Interface mutations in a minibinder against a Desulfosarcinaceae universal stress protein

The target is a universal stress protein from Desulfosarcinaceae: MKKIKKILAACDLSAYTGDVLDTAIGLADSLDAGLLVINVINQRDMDSMQKALEKIAFGYENVPISLAQHRADMESERLQSLREAIARAGGADRECDYLIKIGDPFQVIVEVIDQEQADLVVIGTKGRSNLSDVLQGSIAERLFRRCPVPLLSVRISGRGGHSTD

The starting design is an 87-residue minibinder: MKKYTEKELKERLIEAILELVKDKLKEIAEESGDSSKSEEYIDEYFGNSNGEEVLKEIANNKFFRRMLKFLEKVAEILLEKVEKEEK

Folding the sequences together gives this model.
């Protein structure tokens, strides 16, 4: 049996992130394993924002609007949110790495598994009870079928979840 | 150099917001396994759902909130340019 030396936790920064991080941190501590936490900004969302900008600014020259700065601000905000979520889960004192990536969530997770030599992936799963849960569930289903390492799915209740940005 | 009227800019903003919502609902329909029905899905969802629940879900959606914040910044910048050019 392979020893688990590095755990990858993929978080969507929803109300469910706490449960995922609680599990991932607890496992990392119990196994004396490293922990890497990622959040993926969906490339489709970035593409949609680009199209909106182009529609609004069509025909206007020298629009001083930087999509690159908007990306940087979003990355910074998500990084801060991730740090806060890790601290709430009791991980403030442990060394863990965290990353914000942009791309297709499934592909990014698979790429990071290889690049970081992750031995286990922890994600949240939920029934399809609202719009955001459908997209999260789709990522979990694709990983269930195709994840190249062991996958731990944290089942998250749909009842009364409290979301923070 | 091209000019916008305030009315034209507001119309473009509304259209951009509607396209972003449509794109997001299309993605959700695709992940639900029936992308060919994205427009029917949108009409059925809004027509059959409690309007208050729909508004709450949209208002709390992270993608939608970040989208509106970005577009508000864009609108402010463009409206300032329109006001300067009308002088």
């Amino acid at each position: 049996m392979k020893k688990i030396k590095k755990i990858l936790a993929a978080c969507d920064l929803s109300a469910y992130t706490g449960d995922v991080l609680d599990t991932a941190i607890g496992l990392a501590d119990s196994l004396d394993a490293g922990l890497l936490v990622i959040n993926v900004i969906n490339q489709r969302d970035m593409d949609s924002m680009q199209k909106a900008l182009e529609k609004i600014a069509f025909g206007y020259e020298n629009v001083p609007i930087s999509l690159a700065q908007h990306r940087a601000d979003m990355e910074s905000e998500r990084l801060q949110s991730l740090r806060e979520a890790i601290a709430r889960a009791g991980g403030a004192d442990r060394e863990c790495d965290y990353l914000i990536k942009i791309g297709d969530p499934f592909q990014v997770i698979v790429e990071v598994i290889d690049q970081e030599q992750a031995d286990l992936v922890v994600i949240g799963t939920k029934g399809r009870s609202n719009l955001s849960d459908v997209l999260q569930g789709s990522i979990a289903e694709r990983l269930f079928r195709r994840c190249p390492v062991p996958l731990l799915s944290v089942r998250i209740s749909g009842r009364g979840g409290h979301s923070t940005d | 150099m091209k000019k916008y009227t305030e009315k034209e800019l507001k119309e473009r903003l509304i259209e951009a917001i509607l396209e972003l919502v449509k794109d997001k609902l299309k993605e959700i329909a695709e992940e639900s396994g029936d992308s060919s029905k994205s427009e029917e899905y949108i009409d059925e969802y809004f027509g059959n759902s409690n309007g208050e629940e729909v508004l709450k879900e949209i208002a709390n959606n992270k993608f939608f909130r970040r989208m509106l914040k970005f577009l508000e910044k864009v609108a402010e910048i463009l409206l300032e340019k329109v006001e300067k050019e009308e002088k």

One part of the target site runs from charged Arg44 and Asp45 along a helix bearing Met49, Ala52, Lys55 and Ile56, into a loop containing Tyr60 and Ile65. Another presents hydrophobic Leu131, Val134 and Leu135, with Arg142 nearby. Binder helices 1 and 4 supply most of the starting contacts. All structures and binding outcomes here are computed, not measured. Each candidate adds binder mutations to the working design, the best so far, and is compared with it.

The first candidate combines p.Glu31Asp in helix 1 with p.Val82Asn in helix 4. Glu31 touches target Leu135 and hydrogen-bonds to Ser138, while Val82 has no stable contact. Predicted affinity increases, and both mutations are kept. Asp31 forms a salt bridge with target Arg142 and a backbone hydrogen bond to Arg145, and Asn82 hydrogen-bonds to target Tyr60. Either new polar attachment could explain the gain.

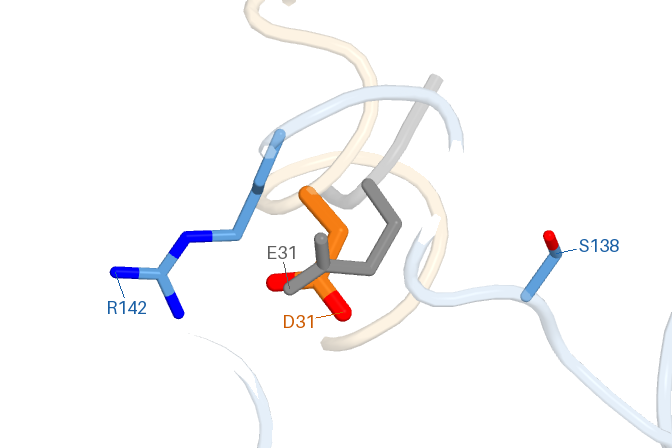
p.Glu31Asp with the old binder overlaid on the new pose, showing the old side chain in gray, the new in orange, and target Ser138 and Arg142 in blue. These views use one predicted model apiece and draw its polar contacts as dashes; only those that persist from model to model count as bonds in the text.

Next, p.Tyr41Asn replaces a helix 2 residue that grazes target Arg128, and p.Phe64Tyr alters a helix 4 ring resting on target Leu135. The candidate scores below the working design. Tyr64 still meets Leu135, but Asn41 has no lasting target contact. Losing the large ring at position 41, or placing a hydroxyl beside a hydrophobic patch, may be the cost.

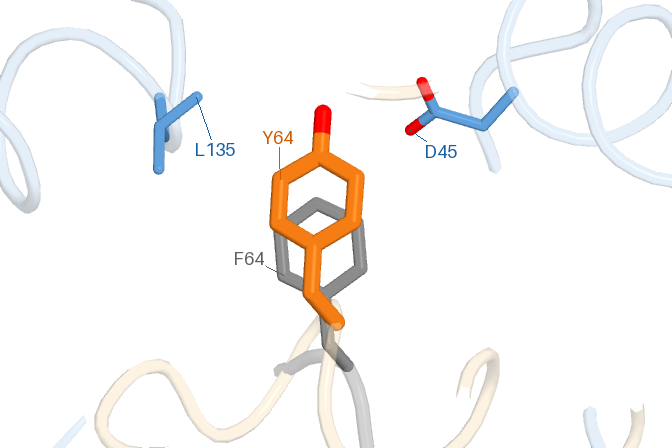
p.Phe64Tyr beside target Asp45 and Leu135.

In helix 1, p.Arg12Ala accompanies the reversion p.Asp31Glu. Arg12 hydrogen-bonds to the backbone of target Lys55 and Ile56, and Asp31 engages target Arg142 and Arg145. The pair is computed to be unfavorable. Ala12 no longer reaches the target, and Glu31 touches Arg142 without the salt bridge or the bond to Arg145. Both positions give up polar interactions, so either may contribute.

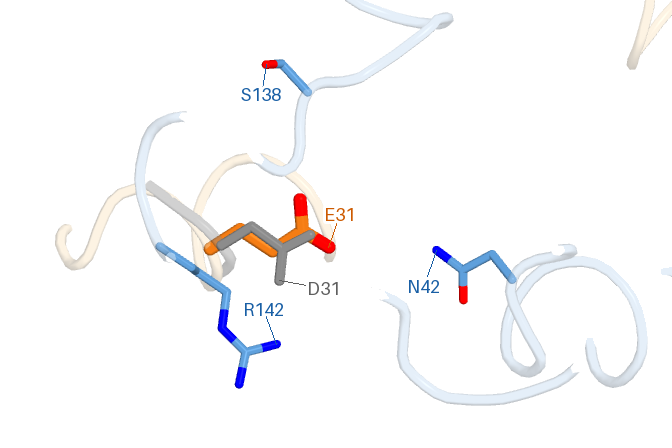
p.Asp31Glu with target Asn42, Ser138 and Arg142.

The mutations p.Ile28Met and p.Ile77Glu alter two isoleucines. Ile28 in helix 1 lies against target Val134, Leu135 and Gly137, and Ile77 in helix 4 against target Pro64 and Ile65. Predicted affinity decreases sharply. Met28 contacts target Leu131 and Leu135, while Glu77 retains only Ile65. A flexible methionine and a charged glutamate probably fit these nonpolar surfaces less well than compact, branched side chains.

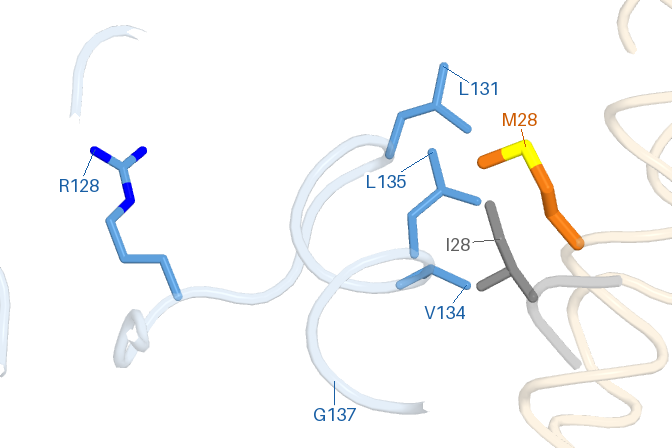
p.Ile28Met among target Leu131, Val134, Leu135 and Gly137.

Another candidate pairs p.Lys2Leu, in the N-terminal loop, with p.Phe64Tyr. Lys2 touches target Gly59, and Phe64 touches target Leu135. Predicted affinity is essentially unchanged, and neither mutation is adopted. Leu2 loses the contact, while Tyr64 stays on Leu135. Tyrosine thus appears tolerable, which points tentatively to p.Tyr41Asn as the liability in the earlier pairing.

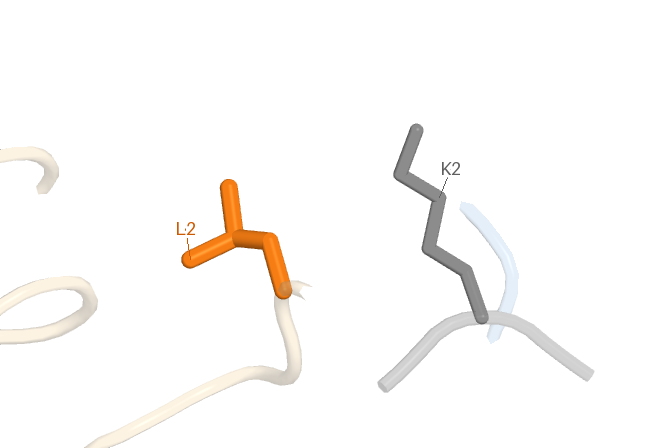
p.Lys2Leu with the old binder overlaid on the new pose and no target residue near enough to draw.

With p.Lys24Arg and p.Asn82Gly, two polar contacts change. Lys24 in helix 1 forms a salt bridge with target Asp45 and leans on Leu135, while Asn82 bonds to target Tyr60. This candidate scores below the working design. Arg24 exchanges its salt bridge for hydrogen bonds to the backbone of target Leu135 and Gln136, and Gly82 loses Tyr60. The new bonds apparently do not repay those losses.

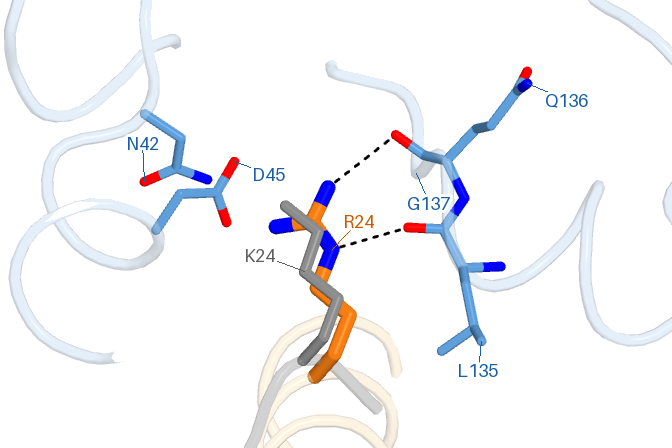
p.Lys24Arg near target Asp45, Leu135 and Gln136.

The same lysine, paired with target Asp45, changes in p.Lys24Glu, alongside p.Glu27Gln. Glu27 hydrogen-bonds to target Asn42, touches Arg44 and sits near the like charge of Asp45. Predicted affinity decreases. Gln27 keeps only the Arg44 contact. Glu24 forms a salt bridge with Arg44, while binder Glu30 loses its own. Glu24 also lies close to Asp45, probably turning an attraction into a repulsion.

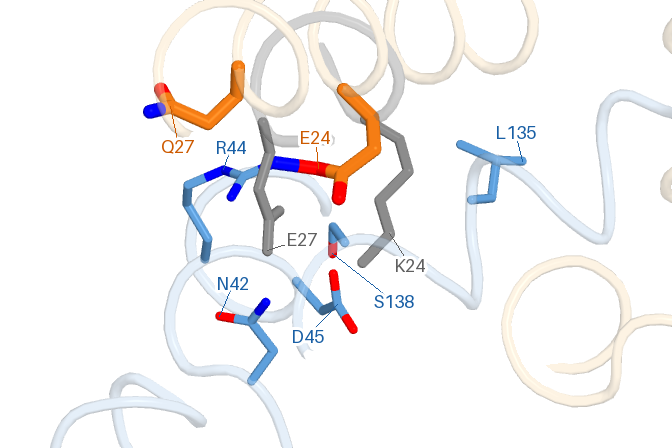
p.Lys24Glu and p.Glu27Gln with target Asn42, Arg44, Asp45 and Leu135.

In helix 3, p.Val54Ile and p.Glu57Asp alter residues that both contact target Leu131, with Glu57 also bonding to the backbone of target Ser132. The combination is computed to be unfavorable. Ile54 has no stable target contact, and Asp57 keeps Leu131 but loses the hydrogen bond. Even conservative mutations may spoil the reach and shape needed here.

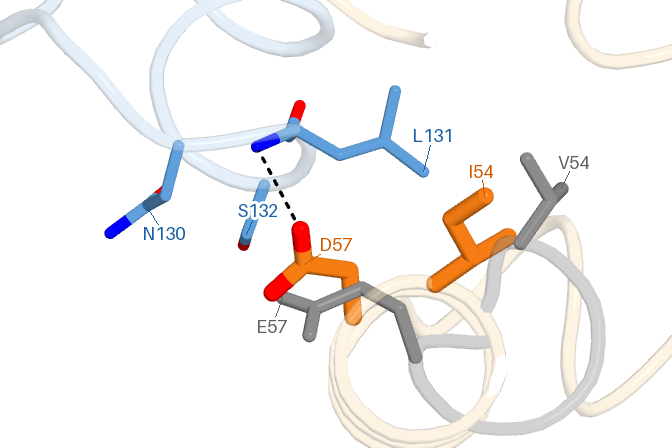
p.Val54Ile and p.Glu57Asp beside target Asn130, Leu131 and Ser132.

The next pair is p.Glu19Asp in helix 1 and p.Ser35Lys in helix 2. Glu19 rests against target Lys55, whereas Ser35 has no persistent partner. The candidate scores above the working design and replaces it. Asp19 forms a salt bridge with Lys55, and Lys35 remains unengaged. Nearby, binder Leu20 gains contact with target Met49 and Ala52, and binder Asp23 bonds to target Ser48. The shorter acid may seat helix 1 better, although its effect is not isolated.

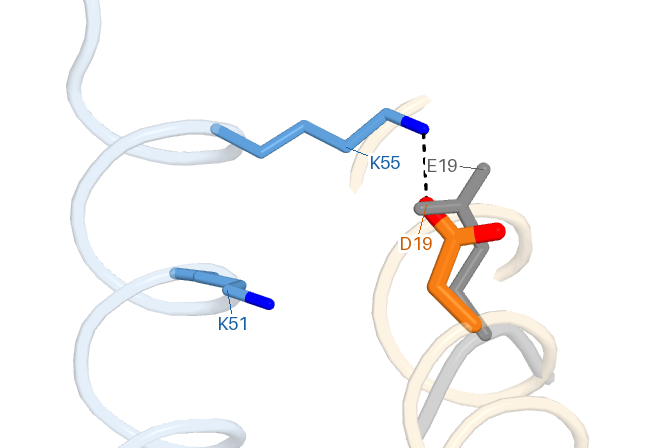
p.Glu19Asp with target Lys51 and Lys55.

The mutations p.Val21Thr and p.Ile28Ser introduce hydroxyl groups into helix 1. Both original residues touch target Leu135, and Ile28 also meets target Val134 and Ser138. Predicted affinity decreases. Thr21 retains its contact, while Ser28 makes backbone-mediated hydrogen bonds with target Arg128 and Val134 but leaves Leu135. Hydrophobic coverage seems more valuable on this patch than added polar bonds.

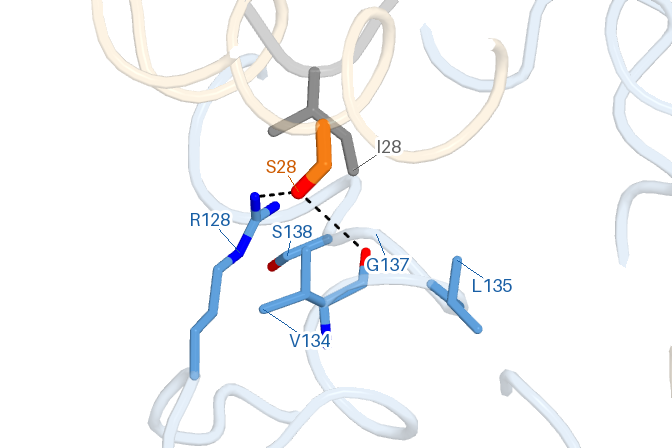
p.Ile28Ser among target Arg128, Val134, Leu135 and Ser138.

Also in helix 1, p.Lys26Ala and p.Glu30Gly alter neighbors of target Arg44, which Lys26 brushes and Glu30 holds in a salt bridge. The result scores below the working design. Neither replacement maintains a target contact. The missing charge pair is a plausible cause, and glycine may also destabilize the helix.

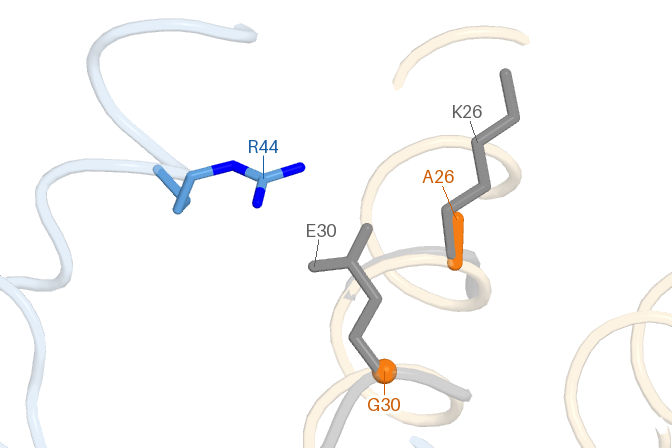
p.Lys26Ala and p.Glu30Gly beside target Arg44.

Larger side chains enter with p.Ala16Leu and p.Glu57Phe. Ala16 in helix 1 sits against target Ala52 and Ile56, and Glu57 against target Leu131. The change is computed to be unfavorable. Phe57 spreads over target Leu131, Ser132 and Leu135, while Leu16 trades Ala52 for target Lys55. Binder Asp19 loses its salt bridge, and binder Leu20 loses target Met49 and Ala52, suggesting that Leu16 crowds a close helix pairing.

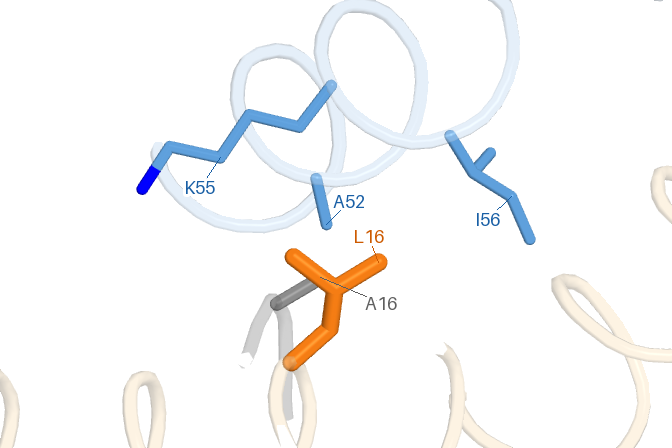
p.Ala16Leu with target Ala52, Lys55 and Ile56.

Another candidate joins p.Tyr4Pro to p.Glu27His. Tyr4, in the N-terminal loop, touches target Tyr60 and bonds to the backbone of Phe58. Glu27 still contacts target Asn42 and Arg44, close to Asp45. Predicted affinity increases, and both mutations enter the working design. Pro4 keeps Tyr60 and His27 keeps Arg44, but both positions lose their hydrogen bonds. Relief of repulsion from Asp45, or a stiffer loop, may outweigh this. Gln27 also removed the charge earlier, but the accompanying Glu24 may have masked any benefit.

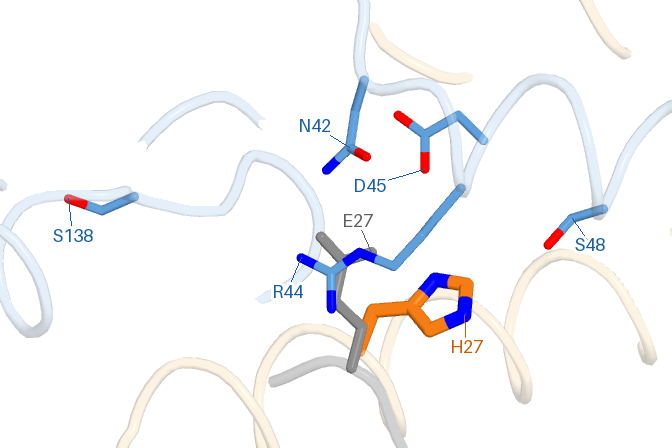
p.Glu27His near target Asn42, Arg44 and Asp45.

Around the start of helix 4, p.Asn60Gly accompanies p.Lys62Pro. Loop residue Asn60 has no regular target partner, and Lys62 hydrogen-bonds to the backbone of target Leu13. The candidate scores about level with the working design, which is retained. Neither new residue engages the target, so the bond to Leu13 appears to contribute little.

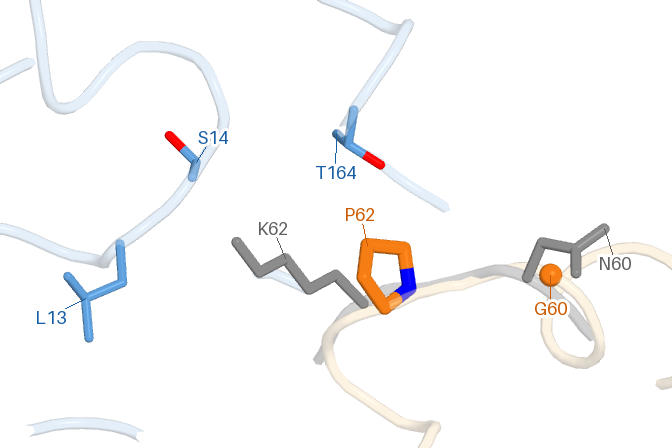
p.Asn60Gly and p.Lys62Pro with target Leu13, Ser14 and Thr164.

Further along helix 4 come p.Leu71Pro and p.Leu78His. Leu71 contacts target Met49, Ala52 and Ile56, while Leu78 contacts target Ile56, Ala57, Tyr60 and Val63. This candidate scores far below the working design. Pro71 touches Met49 and target Leu53, and His78 keeps only Val63, so both leave Ile56. Proline probably distorts the helix and histidine is likely too polar for this pocket, but their shares cannot be separated.

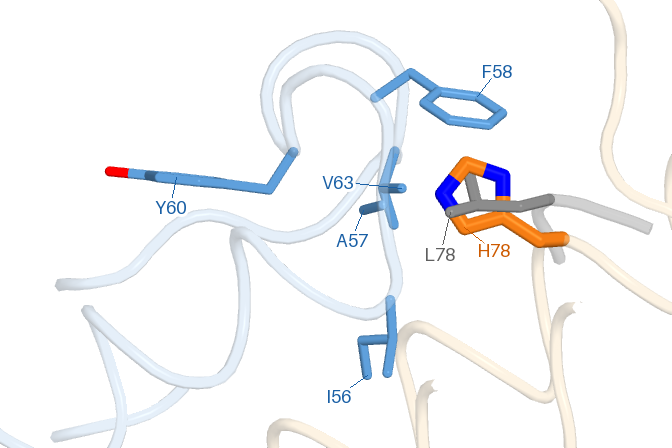
p.Leu78His among target Ile56, Ala57, Tyr60 and Val63.

The best design carries p.Tyr4Pro, p.Glu19Asp, p.Glu27His, p.Glu31Asp, p.Ser35Lys and p.Val82Asn. It scores far above the starting design, and its interface is predicted with confidence.

Its sequence is: MKKPTEKELKERLIEAILDLVKDKLKHIAEDSGDKSKSEEYIDEYFGNSNGEEVLKEIANNKFFRRMLKFLEKVAEILLEKNEKEEK

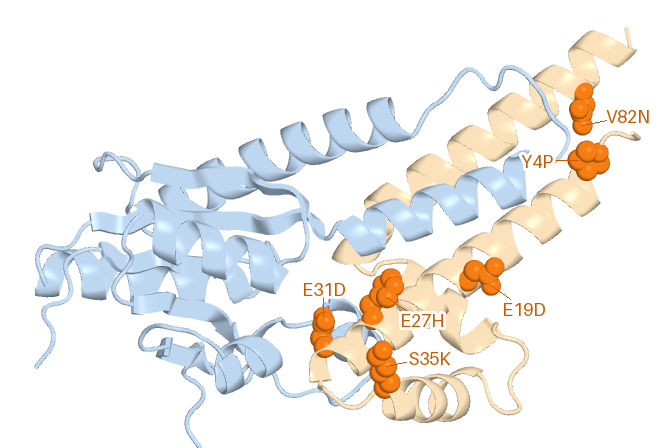
The final complex, with the target in pale blue, the binder in pale orange and the side chains that differ from the start as orange spheres.

The predictions favor a binder that covers two hydrophobic patches, although paired mutations leave individual preferences as inferences. Binder Leu20, Phe70, Leu71, Val74, Ile77 and Leu78 cover the target surface from Met49 to Ile65, with small Ala16 where the helices approach closely. Binder Val21, Leu25, Ile28, Val54 and aromatic residues at 41 and 64 cover target Leu131, Val134 and Leu135.

Around these patches, the predictions favor polar side chains of matching charge and length. Binder Asp19, Lys24, Glu30 and Asp31 pair with target Lys55, Asp45, Arg44 and Arg142, respectively. Binder Arg12 and Glu57 reach the target backbone, and binder Asn82 bonds to target Tyr60. The modelled results argue against acids beside target Asp45, bulk at binder position 16, polar replacements at 28, 77 and 78, and proline in the middle of helix 4.